# A nanobody on the helical face of a RelE toxin

The surface covered by this nanobody was a helical face of the addiction module toxin RelE from an unclassified Devosia. It was rich in acidic side chains, with a hydrophobic patch among them. All structures and binding effects described here were computed, and none was measured.

Target sequence: MIIRWTQTAQRDRDDAIDYLMEESPQAALLVDQRIDDSLPILHHHPYAGRIGRARGTRELIVPDTPYIAVYRVEGQEILILRLVHMARH

Starting nanobody: EVQLVESGGGLVRAGGSLRLSCAASLRLGSSITVDIGWFRQDPGKEREFVAAINSNDGSTSYPDSVKGRFTISKDNARNAVYLQMNNLKPEDTAVYYCAVRLIGRRKSGPWMYWGQGTQVTVSS

Modelled complex:
């Protein structure tokens, strides 16, 4: 399965990284790494995320970060819809 | 973890050349790039920016004091950054430090990762 990021999800990620860059560049680096390390599980386990708040969505917690990837399984694709902070979700 | 190791310093006569190397060990995600740069410091003076290169697009920057004499370059195969210093002058004598800053899509971090430095001495 192919993992794709919507424009909105990519913008969420860019905003999160930019925020963290001002607070702690080390945290920005870590979160960026953890996102790239964790999402590939969906290649083989597309339903590994919990059932999401919105109909037809799932939510994958990015380990050791306060972030959640909101996604949908669409045919042979995993579509990342949003990246959200747990405190704002 | 970010680790920086400089090498290539030494003693050279004015007009000569040296090539400094910086081996940078860091792991990046897909949303962050880095600038890798060189700074230098004389005893009792503030650090002076010397050169930088962006890891993604290869763009470079230099202050006027070294422009045309110094060239920063990157070897992706070796994960190394080089500073070629030509036509060296006694005022180029300093400890040279490799440094890294993280670059996000719209914001950059400060120069916060530093090596231990390598001495360059230019005799007249």
């Amino acid at each position: 399965m192919i993992i794709r990021w919507t424009q909105t999800a990519q913008r969420d990620r860019d905003d999160a990284i930019d925020y963290l860059m001002e607070e702690s560049p080390q945290a920005a680096l870590l979160v960026d790494q953890r996102i790239d390390d964790s999402l590939p599980i969906l290649h083989h386990h597309p339903y590994a995320g919990r059932i999401g708040r919105a109909r037809g969505t799932r939510e994958l917690i990015v380990p050791d970060t306060p972030y959640i990837a909101v996604y949908r399984v669409e045919g042979q694709e995993i579509l990342i819809l949003r990246l959200v902070h747990m405190a704002r979700h | 973890e970010v680790q920086l190791v400089e090498s290539g310093g030494g003693l050279v006569r004015a007009g000569g050349s040296l090539r400094l190397s910086c081996a940078a060990s860091l792991r990046l995600g897909s949303s962050i790039t880095v600038d890798i740069g060189w700074f230098r410091q004389d005893p009792g003076k503030e650090r002076e920016f010397v050169a930088a290169i962006n890891s993604n697009d290869g763009s470079t920057s230099y202050p006027d004091s070294v422009k045309g004499r110094f060239t920063i370059s990157k070897d992706n195969a070796r994960n190394a950054v080089y500073l070629q210093m030509n036509n060296l002058k006694p005022e180029d004598t300093a400890v040279y430090y490799c440094a890294v800053r993280l670059i996000g899509r719209r914001k950059s971090g400060p120069w916060m990762y530093w090596g231990q430095g390598t001495q360059v001495t230019v005799s007249s």

Numbering runs sequentially along each chain, without an antibody numbering scheme. In the starting model, the binder's CDR1 lay against target Arg13 and the stretch from Asp32 to Asp37, and reached into the patch formed by Ile17, Met21, Ala28 and Leu29. CDR3 ran from target Asp14 to Gln26. Each variant was made from the working design, the best so far, and compared with it.

## The CDR1 and CDR3 footprints

The first variant combined G29N and S30T. Binder Gly29 had only grazed target Asp32, Gln33 and Asp36, while Ser30 hydrogen-bonded to Asp32 and Asp36. Incorporating the pair was predicted to reduce affinity sharply. No reliable pose emerged, so there were no new contacts to read, though larger side chains may have crowded this closely fitted turn.

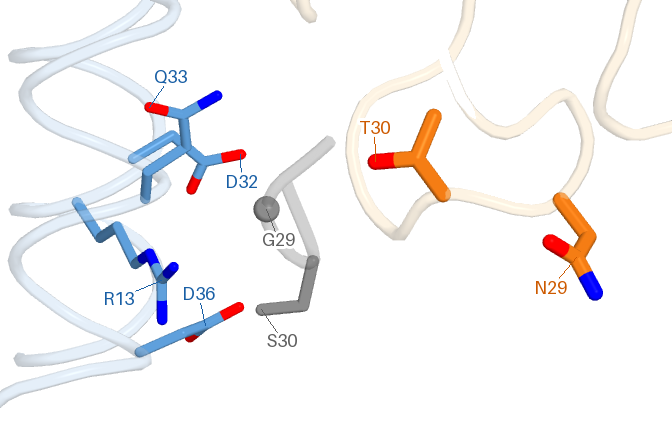
S30T and G29N laid onto the earlier pose near target Arg13, Asp32, Gln33 and Asp36, with old side chains gray, new ones orange and target residues blue. These views use one predicted model apiece and draw its polar contacts as dashes; the description keeps to bonds found in a majority of the models.

Next came S30G, L102F, G104R and R106G. Besides Ser30, these replaced binder Leu102, which rested on target Met21 and Pro25, Gly104, which brushed Asp18 and Met21, and Arg106, which formed salt bridges with Asp15 and Asp18. Judged against the working design, the set weakened predicted binding. In a shifted pose, Phe102 also reached target Leu29 and Arg104 paired with Asp18, but the two new glycines held almost nothing. The lost polar contacts probably outweighed the gains.

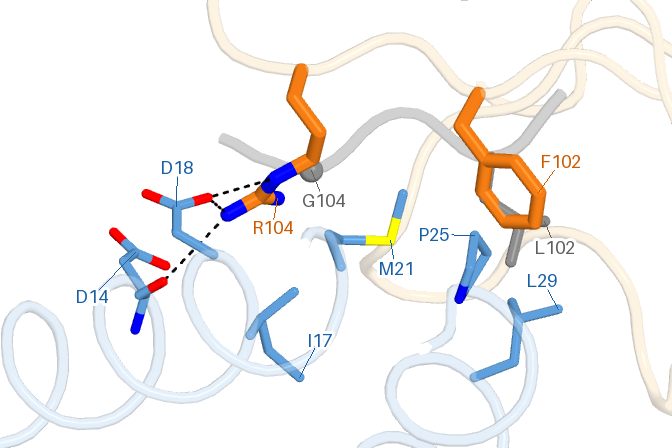
L102F and G104R beside target Asp14, Ile17, Asp18, Met21, Pro25 and Leu29.

S30F, R105D, R106H and P110V again changed binder Ser30 and Arg106, along with Arg105, salt-bridged to target Asp14, and Pro110, lightly touching Pro25. Modeling suggested that the binder lost much of its affinity, and it could not be placed with confidence. Removing positive charge and adding an aspartate opposite an acidic helix was a plausible cause, although no replacement was isolated.

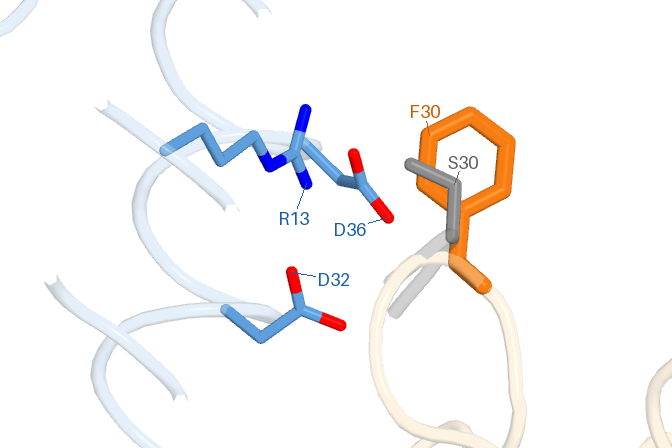
S30F with target Arg13, Asp32 and Asp36.

G104Y and K107R replaced the binder's lightly engaged Gly104 and its Lys107, which lay on target Asp18 and paired with Glu22. Once both were in the sequence, predicted affinity was lower. Tyr104 spread over target Asp14, Ile17, Asp18 and Met21, and Arg107 bridged Asp18 and Glu22. Binder Arg106, however, lost its packing and backbone hydrogen bond with Asp18, so the new contacts may have come at a neighbor's expense.

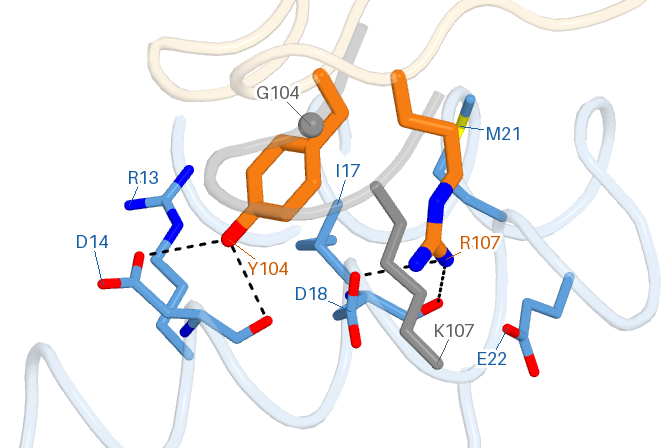
K107R and G104Y among target Arg13, Asp14, Ile17, Asp18, Met21 and Glu22.

## The hydrophobic patch and Pro25

I32V shortened the binder side chain that sat against target Ile17, Met21, Ala28, Leu29 and Asp32. The computed outcome was a less stable complex. Val32 retained only its packing on Asp32, and binder Ser30 and Ser31 lost backbone hydrogen bonds. Isoleucine's extra carbon apparently both reached the patch and helped seat the loop.

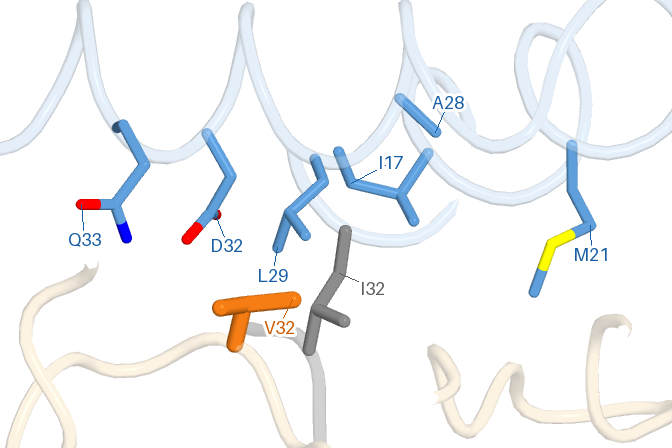
I32V facing target Ile17, Met21, Ala28, Leu29, Asp32 and Gln33.

G109S added a side chain where the binder's glycine had skimmed target Met21 and Pro25. Incorporating it was predicted to boost affinity, and this variant became the working design. Ser109 settled against Pro25, although binder Ile32 slipped off target Leu29. Serine may have filled a small gap, or restrained the loop, since it has less backbone freedom than glycine.

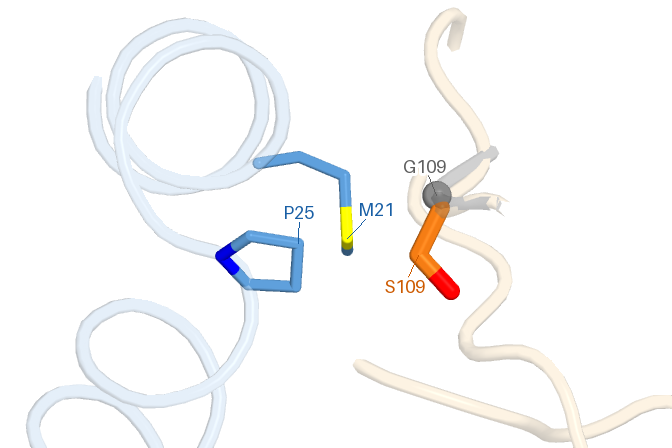
G109S next to target Met21 and Pro25.

## The charged flanks

L28R, S30D, S31V and R105W were tried together. Binder Leu28 had made glancing contact with target Leu29 and Gln33, Ser30 and Ser31 hydrogen-bonded within the Arg13, Asp32 and Asp36 cluster, and Arg105 paired with Asp14. Relative to the working design, predicted binding was greatly diminished. The model gave no dependable pose. An aspartate facing target Asp32 and Asp36 could have been repelled, and tryptophan could not replace arginine's charge.

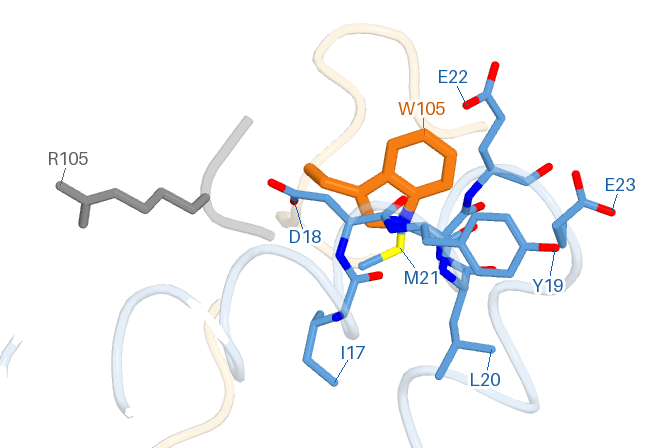
R105W laid onto the earlier pose, with target Ile17, Asp18, Tyr19, Leu20, Met21, Glu22 and Glu23.

S30Q and K107Q put glutamine in place of the binder's hydrogen-bonding Ser30 and of Lys107, which lay across target Asp18 and Met21 to pair with Glu22. Modeling suggested a loss of affinity. Gln30 scarcely reached target Asp36, and Gln107 only brushed Met21. Glutamine was probably too long for the first site and lacked the charge that suited the second.

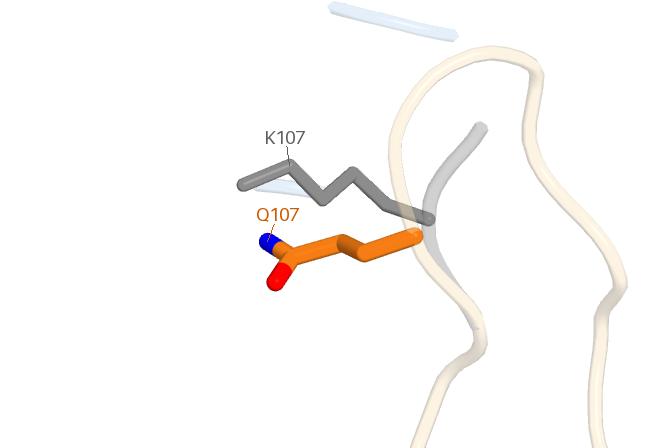
K107Q with the earlier binder laid onto the new pose, where no target residue is close enough to be drawn.

R27Y and L102R replaced binder Arg27, which held target Gln33 through a backbone hydrogen bond and Asp37 through a salt bridge, and Leu102, on Met21 and Pro25. With both present, predicted affinity was far lower. The pose moved, Tyr27 found no lasting partner, and binder Ser30 lost its bonds to Asp32 and Asp36. Arg102 paired with target Asp32, perhaps competing with CDR1 for that carboxylate.

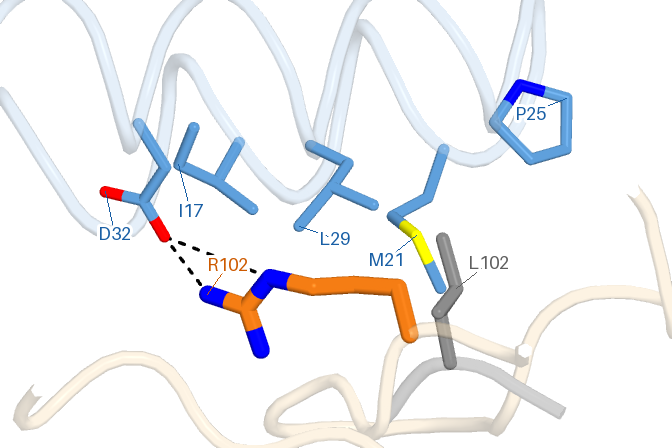
L102R with target Ile17, Met21, Pro25, Leu29 and Asp32.

Another variant carried I32R, I103E, R106H and S109T. Binder Ile32 had occupied the hydrophobic patch, Ile103 grazed target Met21, Arg106 bridged Asp15 and Asp18, and Ser109 touched Pro25. The modeled complex was strongly destabilized. In the altered pose, Arg32 paired with target Asp14 and Asp32 but came close to the like-charged Arg13. Glu103 made no steady contact, His106 hardly touched Asp18, and Thr109 met Met21 and Pro25. The new salt bridges seemingly could not make up for the vacated patch and the loss of Arg106.

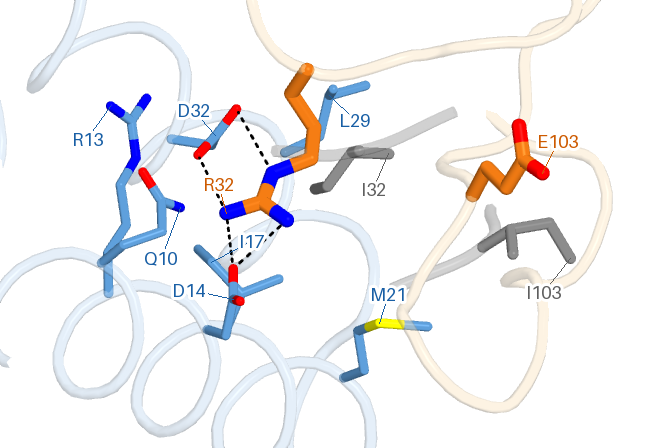
I32R and I103E with target Gln10, Arg13, Asp14, Ile17, Met21, Leu29 and Asp32.

K107R was then tried alone, replacing the binder lysine that spanned target Asp18, Met21 and Glu22. Incorporating it was predicted to leave affinity about the same, and the working design kept lysine. Arg107 covered the same residues and preserved the Glu22 salt bridge, so either long cation seemed adequate. This made tyrosine the likelier problem in the earlier G104Y and K107R pair, although the background had since changed.

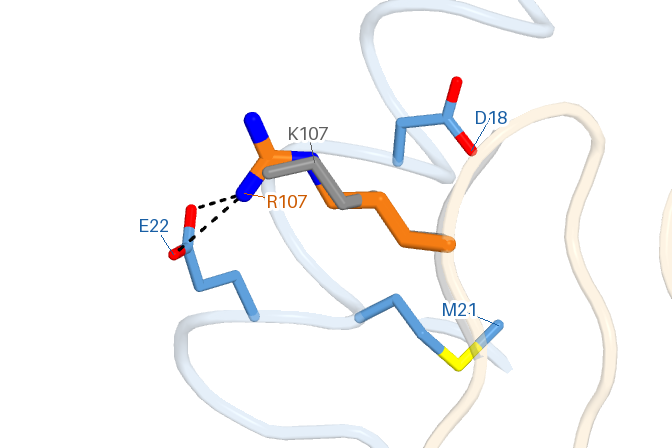
K107R along target Asp18, Met21 and Glu22.

## The edges of the two loops

G29S and G104T replaced two binder glycines, one hovering by target Asp32, Gln33 and Asp36, the other by Asp18 and Met21. Compared with the working design, the pair improved predicted binding, and both were carried forward. Ser29 hydrogen-bonded to Asp32 and packed against Gln33, while Thr104 hydrogen-bonded to Asp18 and leaned on Met21. Binder Ile32 regained target Leu29 but gave up Met21 and Asp32. Small hydroxyl side chains plausibly suited these nearby carboxylates, though their separate contributions remained unknown.

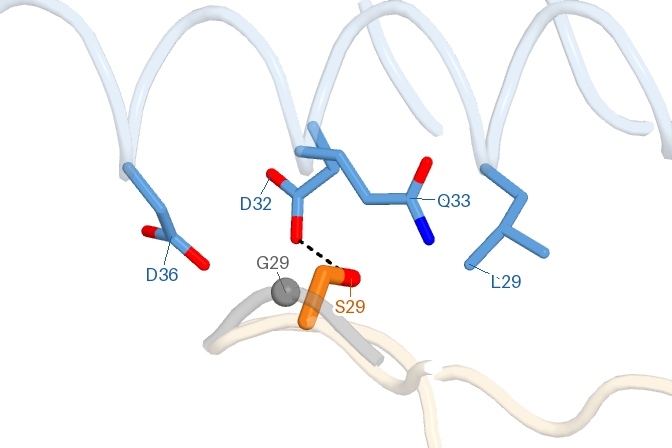
G29S beside target Leu29, Asp32, Gln33 and Asp36.

S29T and Y113L changed the binder's new serine, lying on target Asp32 and Gln33, and Tyr113, which skirted Gln26 and Leu29. Modeling suggested a large loss of affinity. Leu113 packed on Gln26, but Thr29 had no stable contact and binder Ser30 lost its bonds to Asp32 and Asp36. Threonine's branch may have unsettled the turn.

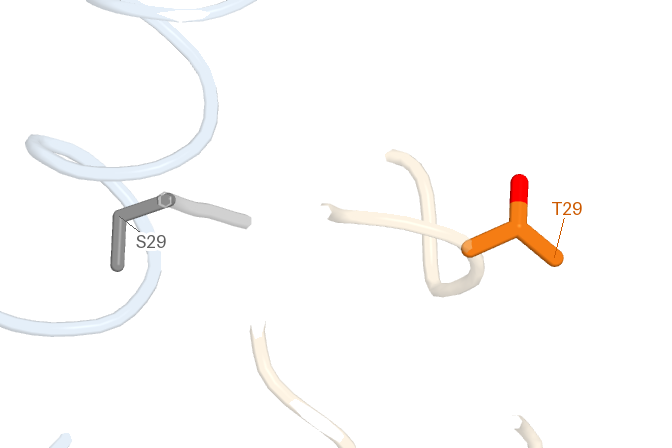
S29T with the earlier binder laid onto the new pose, where no target residue lies near enough to be drawn.

Y113L was also paired with L28V, at a binder leucine that only grazed target Gln33. Once these were in place, computed affinity was much lower. Leu113 again met Gln26, Val28 had no persistent partner, and binder Arg27 let go of Gln33. Because this variant and the previous one shared Y113L, the tyrosine may have supported the loops, but each also altered CDR1, leaving the cause unsettled.

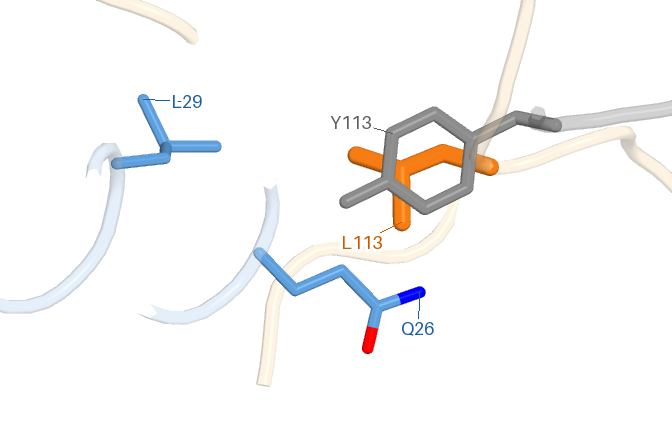
Y113L near target Gln26 and Leu29.

## From the Arg13 cluster to Pro25

S31K, S55W, I103V and M112L came together. Binder Ser31 had hydrogen-bonded to target Arg13 and Asp32, Ser55 and Ile103 had no regular contacts, and Met112 rested on Pro25 and Gln26. The predicted outcome was a more stable complex, and all four entered the working design. Lys31 kept the backbone bond to Asp32, stretched along Arg13 and Ile17, hydrogen-bonded to Gln10 and paired with Asp14. Trp55 stayed off the target, Val103 brushed Met21, and Leu112 retained Pro25. Lysine's reach and charge offered the most visible explanation, but it was not tested alone.

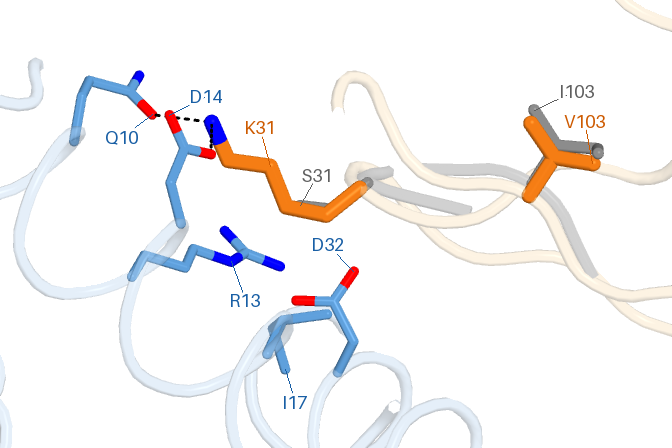
S31K and I103V with target Gln10, Arg13, Asp14, Ile17 and Asp32.

S109I and L112I replaced two binder residues that both packed on target Pro25. Incorporating them was predicted to reduce affinity. Both isoleucines touched Pro25, and Ile109 added Met21, but binder Thr104 lost its bond to Asp18 and Lys31 left Ile17. The branched side chains may have nudged the binder out of its fit.

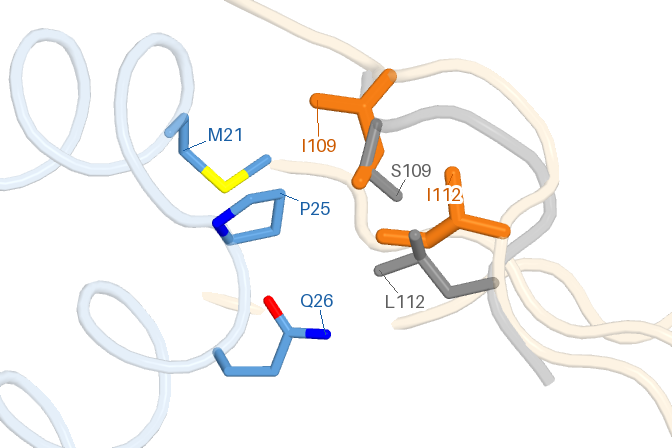
S109I and L112I around target Met21, Pro25 and Gln26.

S109V changed only the binder serine on target Pro25. Judged against the working design, it diminished predicted binding. Val109 contacted both Met21 and Pro25, and no interaction was evidently lost, so the contacts did not explain the result. Threonine and isoleucine here had also appeared in variants predicted to bind less well, which suggested a preference for an unbranched residue.

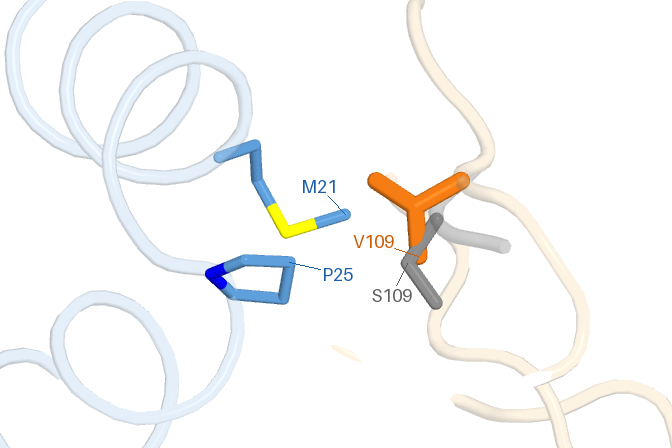
S109V against target Met21 and Pro25.

K31S and K107Y replaced two binder lysines, the first paired with target Asp14 and the second with Glu22. Modeling suggested that the binder lost affinity. Ser31 returned to its hydrogen bonds with Arg13 and Asp32, and Tyr107 kept the packing and hydrogen-bonded to Glu22. Neither could form a salt bridge, which probably mattered on so acidic a surface.

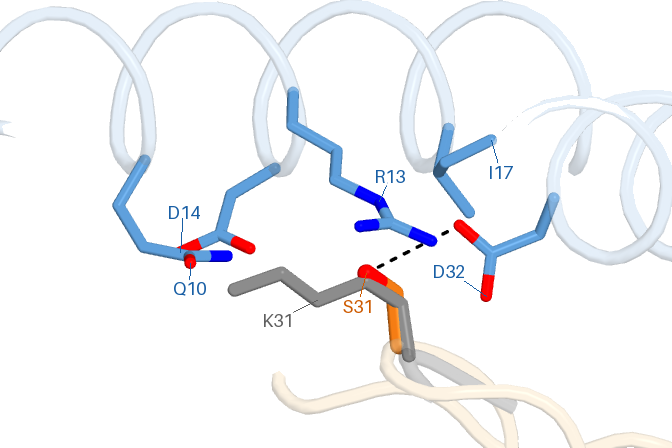
K31S with target Gln10, Arg13, Asp14, Ile17 and Asp32.

R27F, S30W, T104N and Y113F replaced binder Arg27, on target Gln33 and Asp37, Ser30, bonded to Asp32 and Asp36, Thr104, on Asp18 and Met21, and Tyr113, just touching Gln26. With these in the sequence, predicted affinity was far lower. Phe27 and Trp30 kept the backbone bonds but lost the side-chain links to Asp37 and Asp36. Trp30 packed on target Trp5, Gln10 and Arg13, Asn104 held Asp18 and touched Ile17, and Phe113 met Gln26. Added aromatic packing apparently did not compensate for the lost polar contacts.

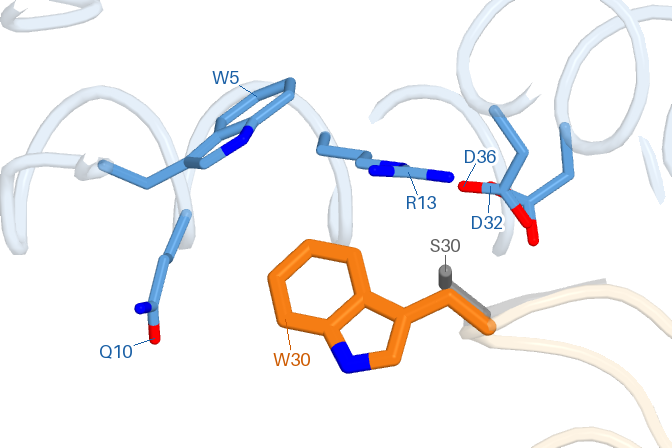
S30W among target Trp5, Gln10, Arg13, Asp32 and Asp36.

## The whole interface

The best design carried G29S, S31K, S55W, I103V, G104T, G109S and M112L. It was predicted to bind far better than the starting nanobody, with a confidently modeled interface.

Final sequence: EVQLVESGGGLVRAGGSLRLSCAASLRLSSKITVDIGWFRQDPGKEREFVAAINWNDGSTSYPDSVKGRFTISKDNARNAVYLQMNNLKPEDTAVYYCAVRLVTRRKSSPWLYWGQGTQVTVSS

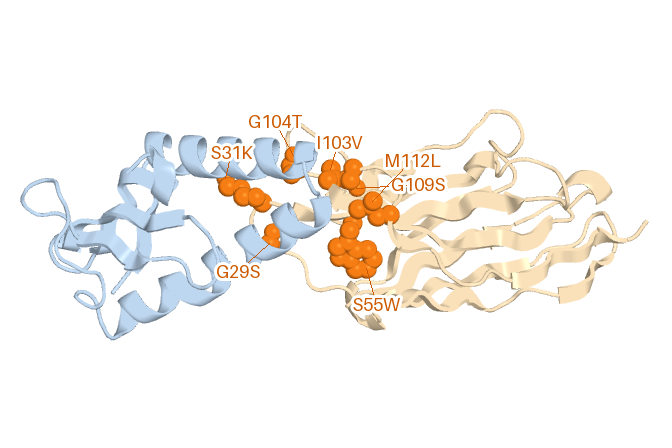
The final complex, with the target pale blue, the binder pale orange and side chains that differ from the start as orange spheres.

The predictions favored long, positively charged binder side chains opposite the target's acids: Arg27 at Asp37, Lys31 at Asp14, Arg106 at Asp15 and Asp18, and lysine or arginine at position 107 for Glu22. Where the loops ran close to the target, they favored small hydroxyl residues, with Ser29 and Ser30 at Asp32 and Asp36, Thr104 at Asp18, and Ser109 at Pro25. Binder Ile32, Leu102 and Leu112 supplied the aliphatic cover for the hydrophobic patch and Pro25.

The clearest things to avoid, each modeled alone, were shortening binder Ile32 and putting valine at position 109. Evidence from combined replacements also argued against changing Ser30 or Tyr113, removing the positive charges, adding acidic residues, or placing arginine at positions 32 and 102, which faced the hydrophobic patch.